The target is probable plastid-lipid-associated protein 11 (PAP11), a chloroplast protein from Arabidopsis thaliana.

Target sequence: CSIFANPAQRAKRKLLELISEEDRGLRTQKDPKKRDEIVNAIESMTVIGRSSITTDDSLSATWRLLWTTEKEQLFIIEKAGLFGTTAGDVLQVIDVNKRILNNVITFPPDGVFFVRSDIDIASPQRVNFRFNSAVLRGKNWELPLPPFGKGWFENVYMDGEIRVAKDIRGDYLIVDRAPYNWTESFV

Starting 95-residue minibinder: SPETYLEQAKELLREAKELARQAVEEDRAGNYQEALDLYFQAIWKLLRALFELELALEQETDPSRREQLERLIKELEDKIREYLERALQLEEKLS

This is the structural model for those sequences.
């Protein structure tokens, strides 16, 4: 890379390199020093993204998990083996105009853990959410689960490729724009 | 605290056992869809209990207590496999 790459591009590259071998965060859970390095790199992205609007129409996308600290999500990913599968893509499907966010964990070939949420834009970078429903689905069965919880997240950095977020619980999320659109065709 | 997580796991386990008991009743009555739904509800409760136990283990520093938590975690995983095996048999009957 050129020594003339702007500081934002360098900070983004470093963040993506730091998370690239972390198994979406499962390895990071066991390595507090690595976690601190990644969090410091997130703070650099926060500074770069300060004052930007990250809740406009460009937030509407299928977002694919690259890295997180959220223990519940990582637990579900890790325990897929109990069900004879592995967790596939983990997604956030956001449509700002329809005010929806769907959290999806896929378990090939037929499994899905799916949480529907309402969202509202609280500020240029903050999104409030409230869980409406959750389902766990296999090939020939579907289990509705009680909805629970509400909160917020702030997109501290967003560009045409990635989004970096912090939430009310102090957890972090890094996602990229999936090269496909996920749709709920079975509910 | 580790004790709080353990208490929550024990309550979830009691609920899972009751759901499984109900699933067996529906299974024996030939109500396979109802039995299937109840088994997966029980499995979900067991997964939540397992999560609480892993949080407890994360905070526990005493080697003897850590070993006890690890054994309970394995027992819950075995119970999940057991209920899942029956649920998958029921799913096959319904397909």
């Amino acid at each position: 890379c050129s020594i003339f790459a702007n500081p934002a591009q360098r900070a983004k590259r470093k963040l993506l390199e730091l998370i690239s071998e972390e198994d979406r965060g499962l390895r990071t859970q066991k390595d507090p020093k690595k976690r601190d390095e990644i969090v410091n790199a997130i703070e650099s992205m926060t500074v770069i993204g300060r004052s930007s609007i990250t809740t406009d129409d460009s937030l509407s996308a299928t977002w694919r998990l690259l890295w997180t600290t959220e223990k519940e999500q990582l637990f579900i990913i890790e325990k897929a083996g109990l069900f004879g599968t592995t967790a596939g893509d983990v997604l956030q499907v956001i449509d700002v105009n329809k005010r929806i966010l769907n959290n999806v964990i896929t378990f090939p070939p037929d499994g899905v853990f799916f949480v529907r949420s309402d969202i509202d834009i609280a500020s240029p970078q903050r999104v409030n959410f409230r869980f409406n429903s959750a389902v766990l689905r296999g090939k020939n069965w579907e289990l509705p689960l009680p909805p629970f919880g509400k909160g917020w997240f702030e997109n501290v950095y967003m560009d045409g490729e990635i989004r970096v977020a912090k939430d009310i619980r102090g957890d972090y999320l890094i996602v990229d724009r999936a090269p496909y659109n996920w749709t709920e065709s079975f509910v | 605290s580790p004790e709080t997580y353990l208490e929550q796991a024990k309550e979830l386990l009691r609920e899972a056992k009751e759901l499984a008991r109900q699933a067996v009743e529906e299974d024996r009555a030939g109500n396979y869809q109802e039995a299937l739904d109840l088994y997966f509800q029980a499995i979900w409760k067991l997964l939540r209990a397992l999560f609480e136990l892993e949080l407890a283990l994360e905070q526990e520093t005493d080697p003897s207590r850590r070993e006890q938590l690890e054994r309970l975690i394995k027992e819950l995983e075995d119970k999940i496999r057991e209920y899942l095996e029956r649920a998958l048999q029921l799913e096959e009957k319904l397909s």

The target's site has a helical side, where Phe75 and Phe83 lie among charged residues such as Lys71 and Lys79, and a strand-and-loop side bearing hydrophobic Trp141, Leu143 and Leu145. The binder faces it with helices 2 and 3. All structures and effects on binding described here are computer predictions, not laboratory measurements.

## Candidate 1

Problem: What do tryptophan in place of Ile43 and methionine in place of Phe51 do on binder helix 2?

Solution: The pair ranks worse than the start. Trp43 reaches beyond target Phe83 to Leu136 and Trp141, but position 51 loses target Lys71, and binder Glu54 loses target Phe75. The missing ring may cost more than the new one supplies.

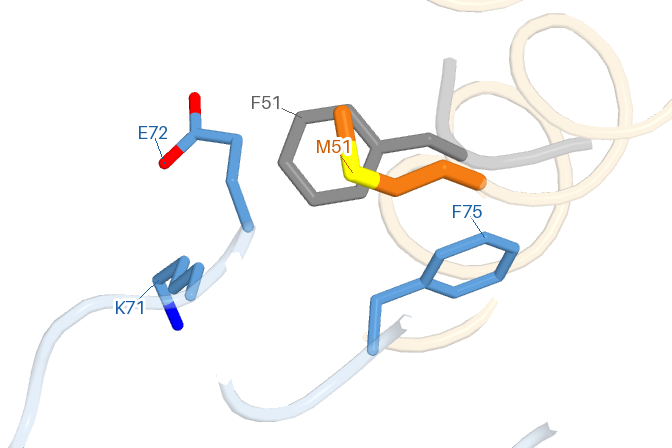
Methionine in place of Phe51, near target Lys71, Glu72 and Phe75, with the old side chain gray, the new orange and the target blue. Only one of the repeated predictions is pictured each time, with dashes for its possible hydrogen bonds; some don't hold up in repeat predictions, and the text doesn't count them.

## Candidate 2

Problem: How about leucine in place of Asp37 and tryptophan in place of Leu47 on helix 2, with arginine in place of Leu88 on helix 3?

Solution: Predicted affinity is lower. Leu37 meets target Trp141, Arg88 grazes target Phe83, and position 47 adds target Phe75, Ile76 and Lys79. Binder Glu91 loses its packing against target Asn140, but the mostly richer contacts leave the decline unexplained.

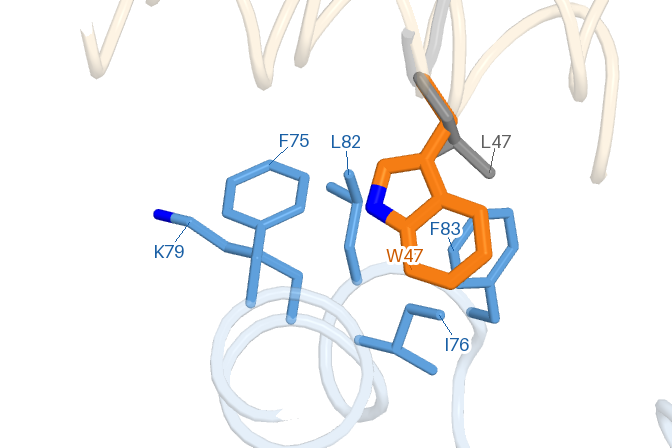
Tryptophan in place of Leu47, near target Phe75, Ile76, Lys79 and Phe83.

## Candidate 3

Problem: What does arginine in place of Leu88 do alone?

Solution: It is predicted to be slightly harmful, so the start remains the best design so far. Leu88 has no lasting partner, while arginine hydrogen-bonds to the backbone of target Phe83. Binder Glu91 again loses packing against target Asn140, possibly offsetting that bond.

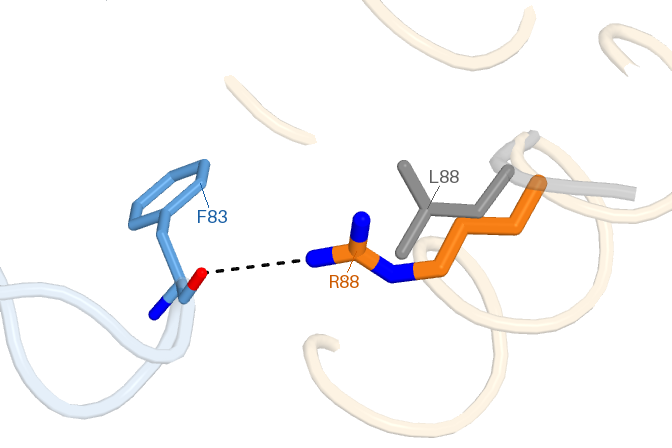
Arginine in place of Leu88, near target Phe83.

## Candidate 4

Problem: What if tyrosine in place of Asp37 and phenylalanine in place of Leu47 accompany arginine in place of Leu88?

Solution: This comes out ahead in the prediction, and all three mutations carry forward. Tyr37 lies against target Leu143 and Pro144, where aspartate only brushes Leu143. Phe47 adds target Phe75, Ile76 and Lys79 to Phe83, as tryptophan does, but its smaller ring may fit more comfortably. Arg88 has no stable contact.

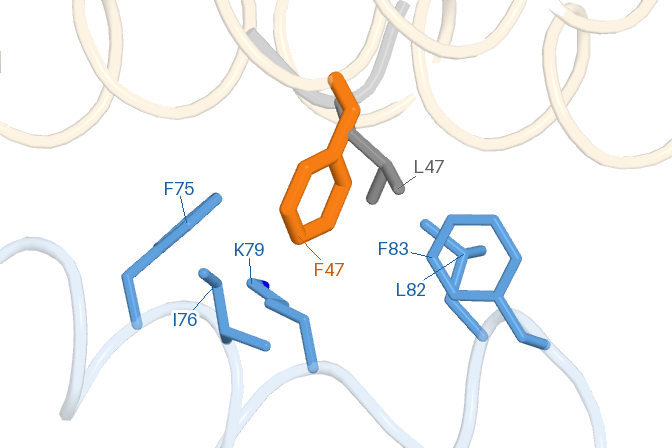
Phenylalanine in place of Leu47, near target Phe75, Ile76, Lys79 and Phe83.

## Candidate 5

Problem: What follows from leucine in place of Tyr37 and, on helix 3, tyrosine in place of Arg81?

Solution: The predicted effect is about neutral, and neither is kept. Position 37 trades target Leu143 and Pro144 for Trp141, apparently an even hydrophobic exchange. Position 81 touches target Leu82 either way.

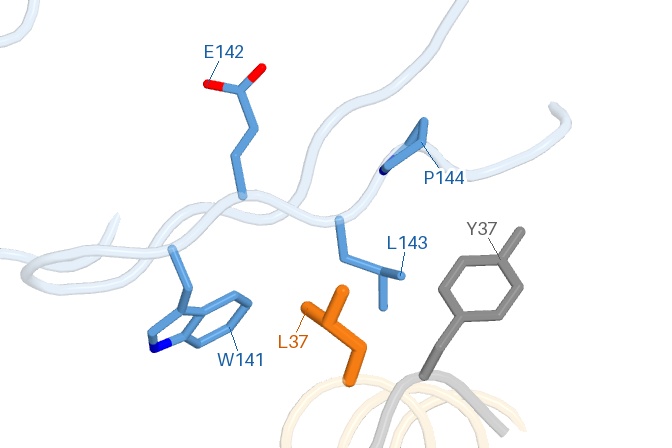
Leucine in place of Tyr37, near target Trp141, Leu143 and Pro144.

## Candidate 6

Problem: And leucine in place of Tyr37 with phenylalanine in place of Leu84, on helix 3?

Solution: This ranks better and becomes the best design so far. Leu37 only skims the target, while Phe84 keeps leucine's partner, target Phe83, perhaps with ring-to-ring packing. Binder Leu36, Gln41 and Glu91 gain contacts, but they also do so in candidate 5.

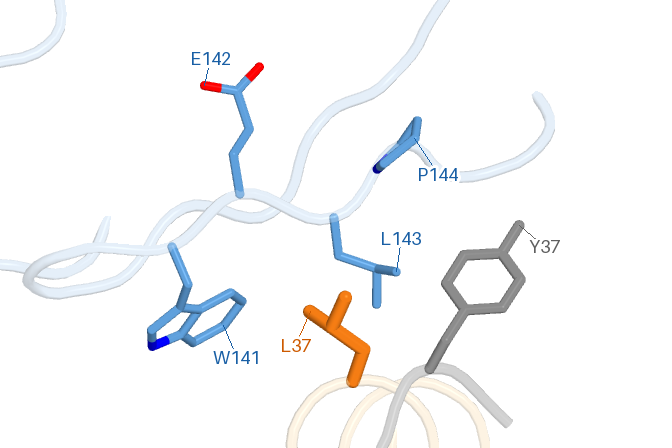
Leucine in place of Tyr37, near target Trp141, Glu142 and Leu143.

## Candidate 7

Problem: What comes of methionine in place of Arg48, on helix 2, and leucine in place of Phe84?

Solution: Predicted affinity hardly moves, and the pair is set aside. Neither side chain at 48 engages the target. Leu84 still meets target Phe83, whose backbone gains a hydrogen bond from binder Arg88, so a ring at 84 seems dispensable here.

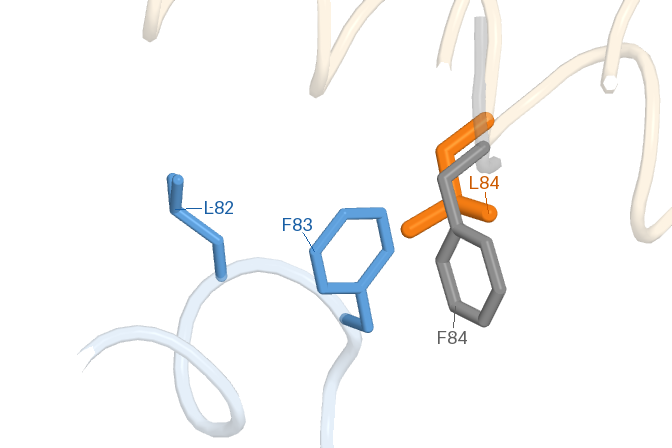
Leucine in place of Phe84, near target Leu82 and Phe83.

## Candidate 8

Problem: How does leucine in place of Glu54, on helix 2, fare with leucine in place of Phe84?

Solution: It comes out slightly behind in the prediction and is dropped. Leu54 still touches target Phe75 but cannot form glutamate's salt bridge with target Lys79. That is a plausible cause, though binder Ile80 and Arg81 also lose contacts.

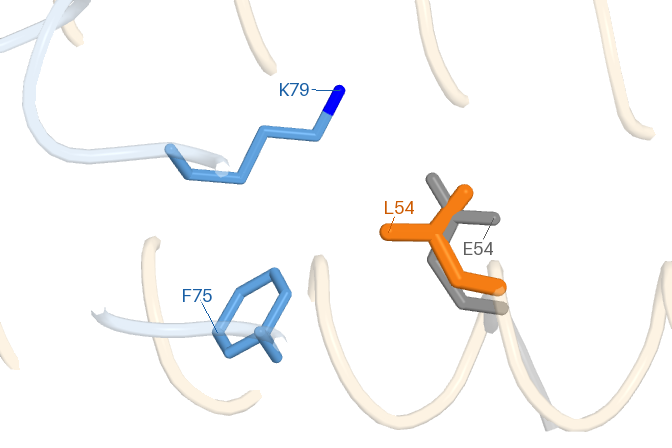
Leucine in place of Glu54, near target Phe75 and Lys79.

## Candidate 9

Problem: What about leucine in place of Phe84 with tryptophan in place of Leu88?

Solution: The pair ranks about the same and is not adopted. Leu84 retains target Phe83, and Trp88, unlike arginine, rests on it too. Binder Ile80 loses target Leu82 and Phe83, so gains and losses may cancel.

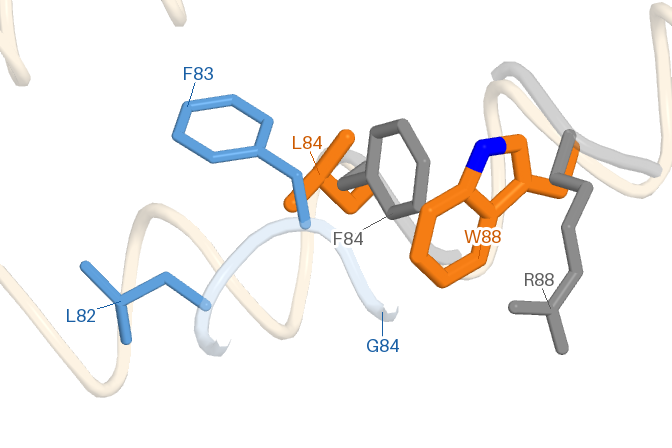
Leucine in place of Phe84 and tryptophan in place of Arg88, near target Leu82, Phe83 and Gly84.

## Candidate 10

Problem: What happens with lysine in place of Leu38 on helix 2, tryptophan in place of Arg48 and tyrosine in place of Arg88?

Solution: Predicted affinity is higher, and all three stay. Of these previously idle positions, only 48 gains steady contact, laying its broad ring against target Glu72 and Ile76. It is the likeliest contributor, though not tested alone.

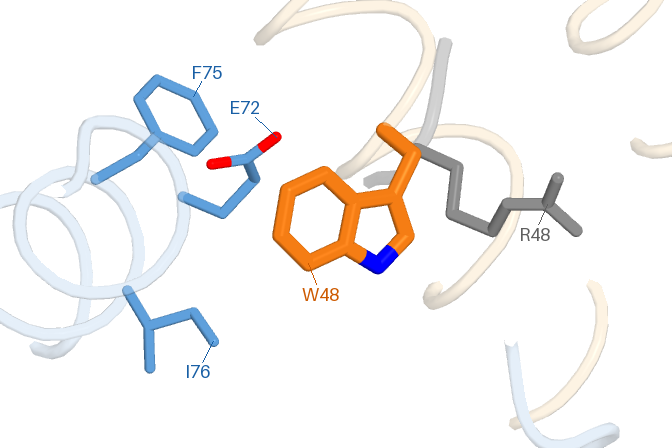
Tryptophan in place of Arg48, near target Glu72, Phe75 and Ile76.

## Candidate 11

Problem: What results from methionine in place of Phe40, arginine in place of Phe47, aspartate in place of both Glu58 and Ser95, and glutamine in place of Glu91?

Solution: The design ranks far worse and is discarded. It cannot be placed reliably, so its contacts are unknown. Arginine probably suits the hydrophobic surroundings of position 47 poorly. The other mutations alter the binder's partners for target Lys71, Lys139, Asn140 and Trp141, so blame cannot be assigned.

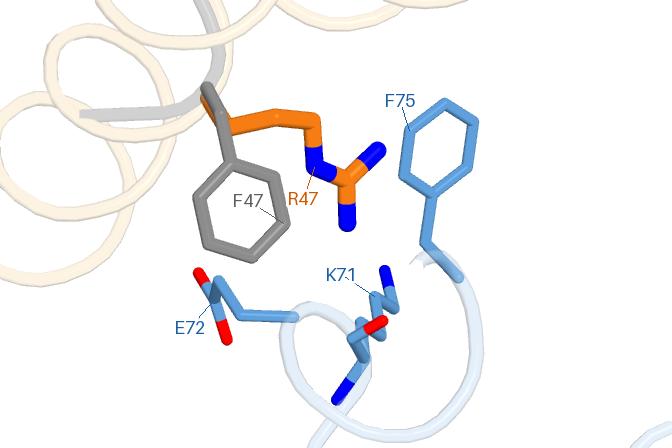
Arginine in place of Phe47, with binders overlaid, and target Lys71, Glu72 and Phe75.

## Candidate 12

Problem: What about tyrosine in place of both Trp44 and Phe84, tryptophan in place of Phe51, lysine in place of Ile80 and methionine in place of Arg81?

Solution: The predicted effect is strongly negative, and none is kept. The binder sits differently, with position 51 leaving target Lys71, Glu72 and Phe75 for Phe129, Phe131 and Arg169. Extra bulk there, or a charge where Ile80 meets target Leu82 and Phe83, may disfavor the earlier arrangement.

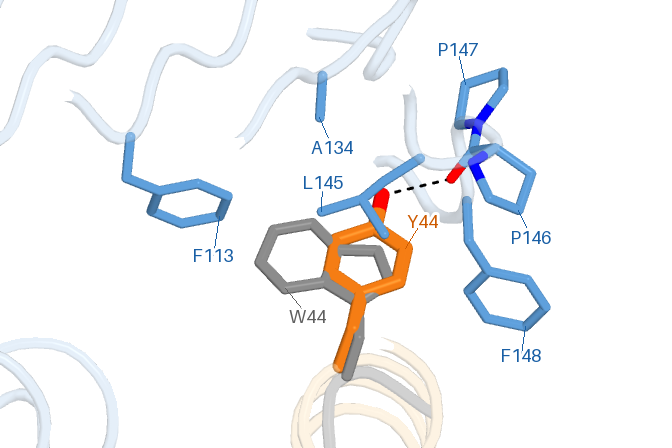
Tyrosine in place of Trp44, with binders overlaid, near target Phe113, Ala134, Leu145 and Pro146.

## Candidate 13

Problem: How do lysine in place of Val24, on helix 1, and methionine in place of both Trp48 and Phe84 fare?

Solution: They come out about level in the prediction and are left behind. Position 24 stays out of contact, and Met84 keeps target Phe83. Met48 gives up target Glu72 and Ile76, perhaps balanced by a new hydrogen bond from binder Tyr88 to target Phe83's backbone.

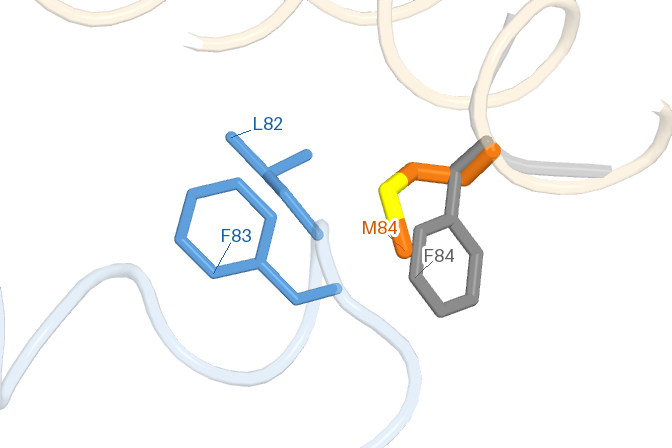
Methionine in place of Phe84, near target Leu82 and Phe83.

## Candidate 14

Problem: What follows from methionine in place of both Gln41 and Phe84, phenylalanine in place of Trp44, and glutamate in place of both Lys45 and Leu55?

Solution: The set is predicted to be slightly helpful and is kept. On helix 2, Glu55 forms a salt bridge with target Lys71, which leucine scarcely reaches. Met41 retains target Leu143, Phe44 keeps target Leu145 but loses Phe113, and position 45 remains unengaged. Met84 still meets target Phe83. The added charge pair may help, but no mutation is isolated.

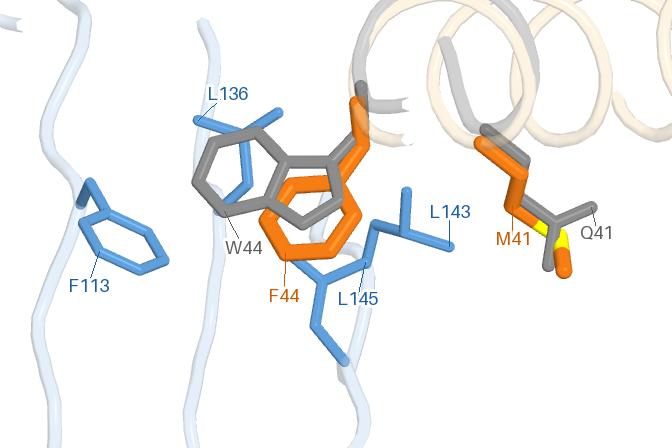
Phenylalanine in place of Trp44 and methionine in place of Gln41, near target Phe113, Leu136, Leu143 and Leu145.

## The resulting design

Candidate 14 is the best overall, ranking far better than the start, with a confidently predicted interface.

Final sequence: SPETYLEQAKELLREAKELARQAVEEDRAGNYQEALLKYFMAIFELFWALFELEEALEQETDPSRREQLERLIKELEDKIREYMERAYQLEEKLS

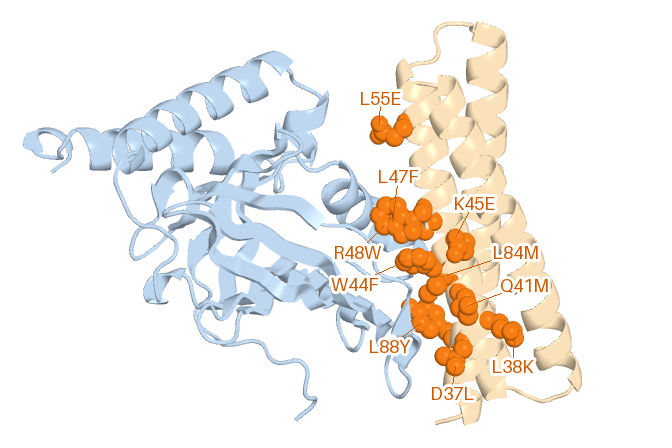
The final complex, with the target pale blue, the binder pale orange and side chains that differ from the start as orange spheres.

The predictions favor a hydrophobic face on binder helix 2. Aromatic Phe47, Trp48 and Phe51 cover the target's helical side, while nonpolar residues at 36, 37, 40, 41 and 44 cover target Trp141, Leu143 and Leu145. Binder Ile43, Ile80 and position 84 surround target Phe83, with leucine, phenylalanine and methionine all tolerated at 84.

Around this core, they favor binder glutamates: 54 and 77 for target Lys79, 55 and 58 for target Lys71, and 91 for hydrogen bonds to the target loop. They argue against positive charges at binder positions 47 and 80, replacing Phe51 and removing Glu54's charge, although each warning comes from mutations made in combination.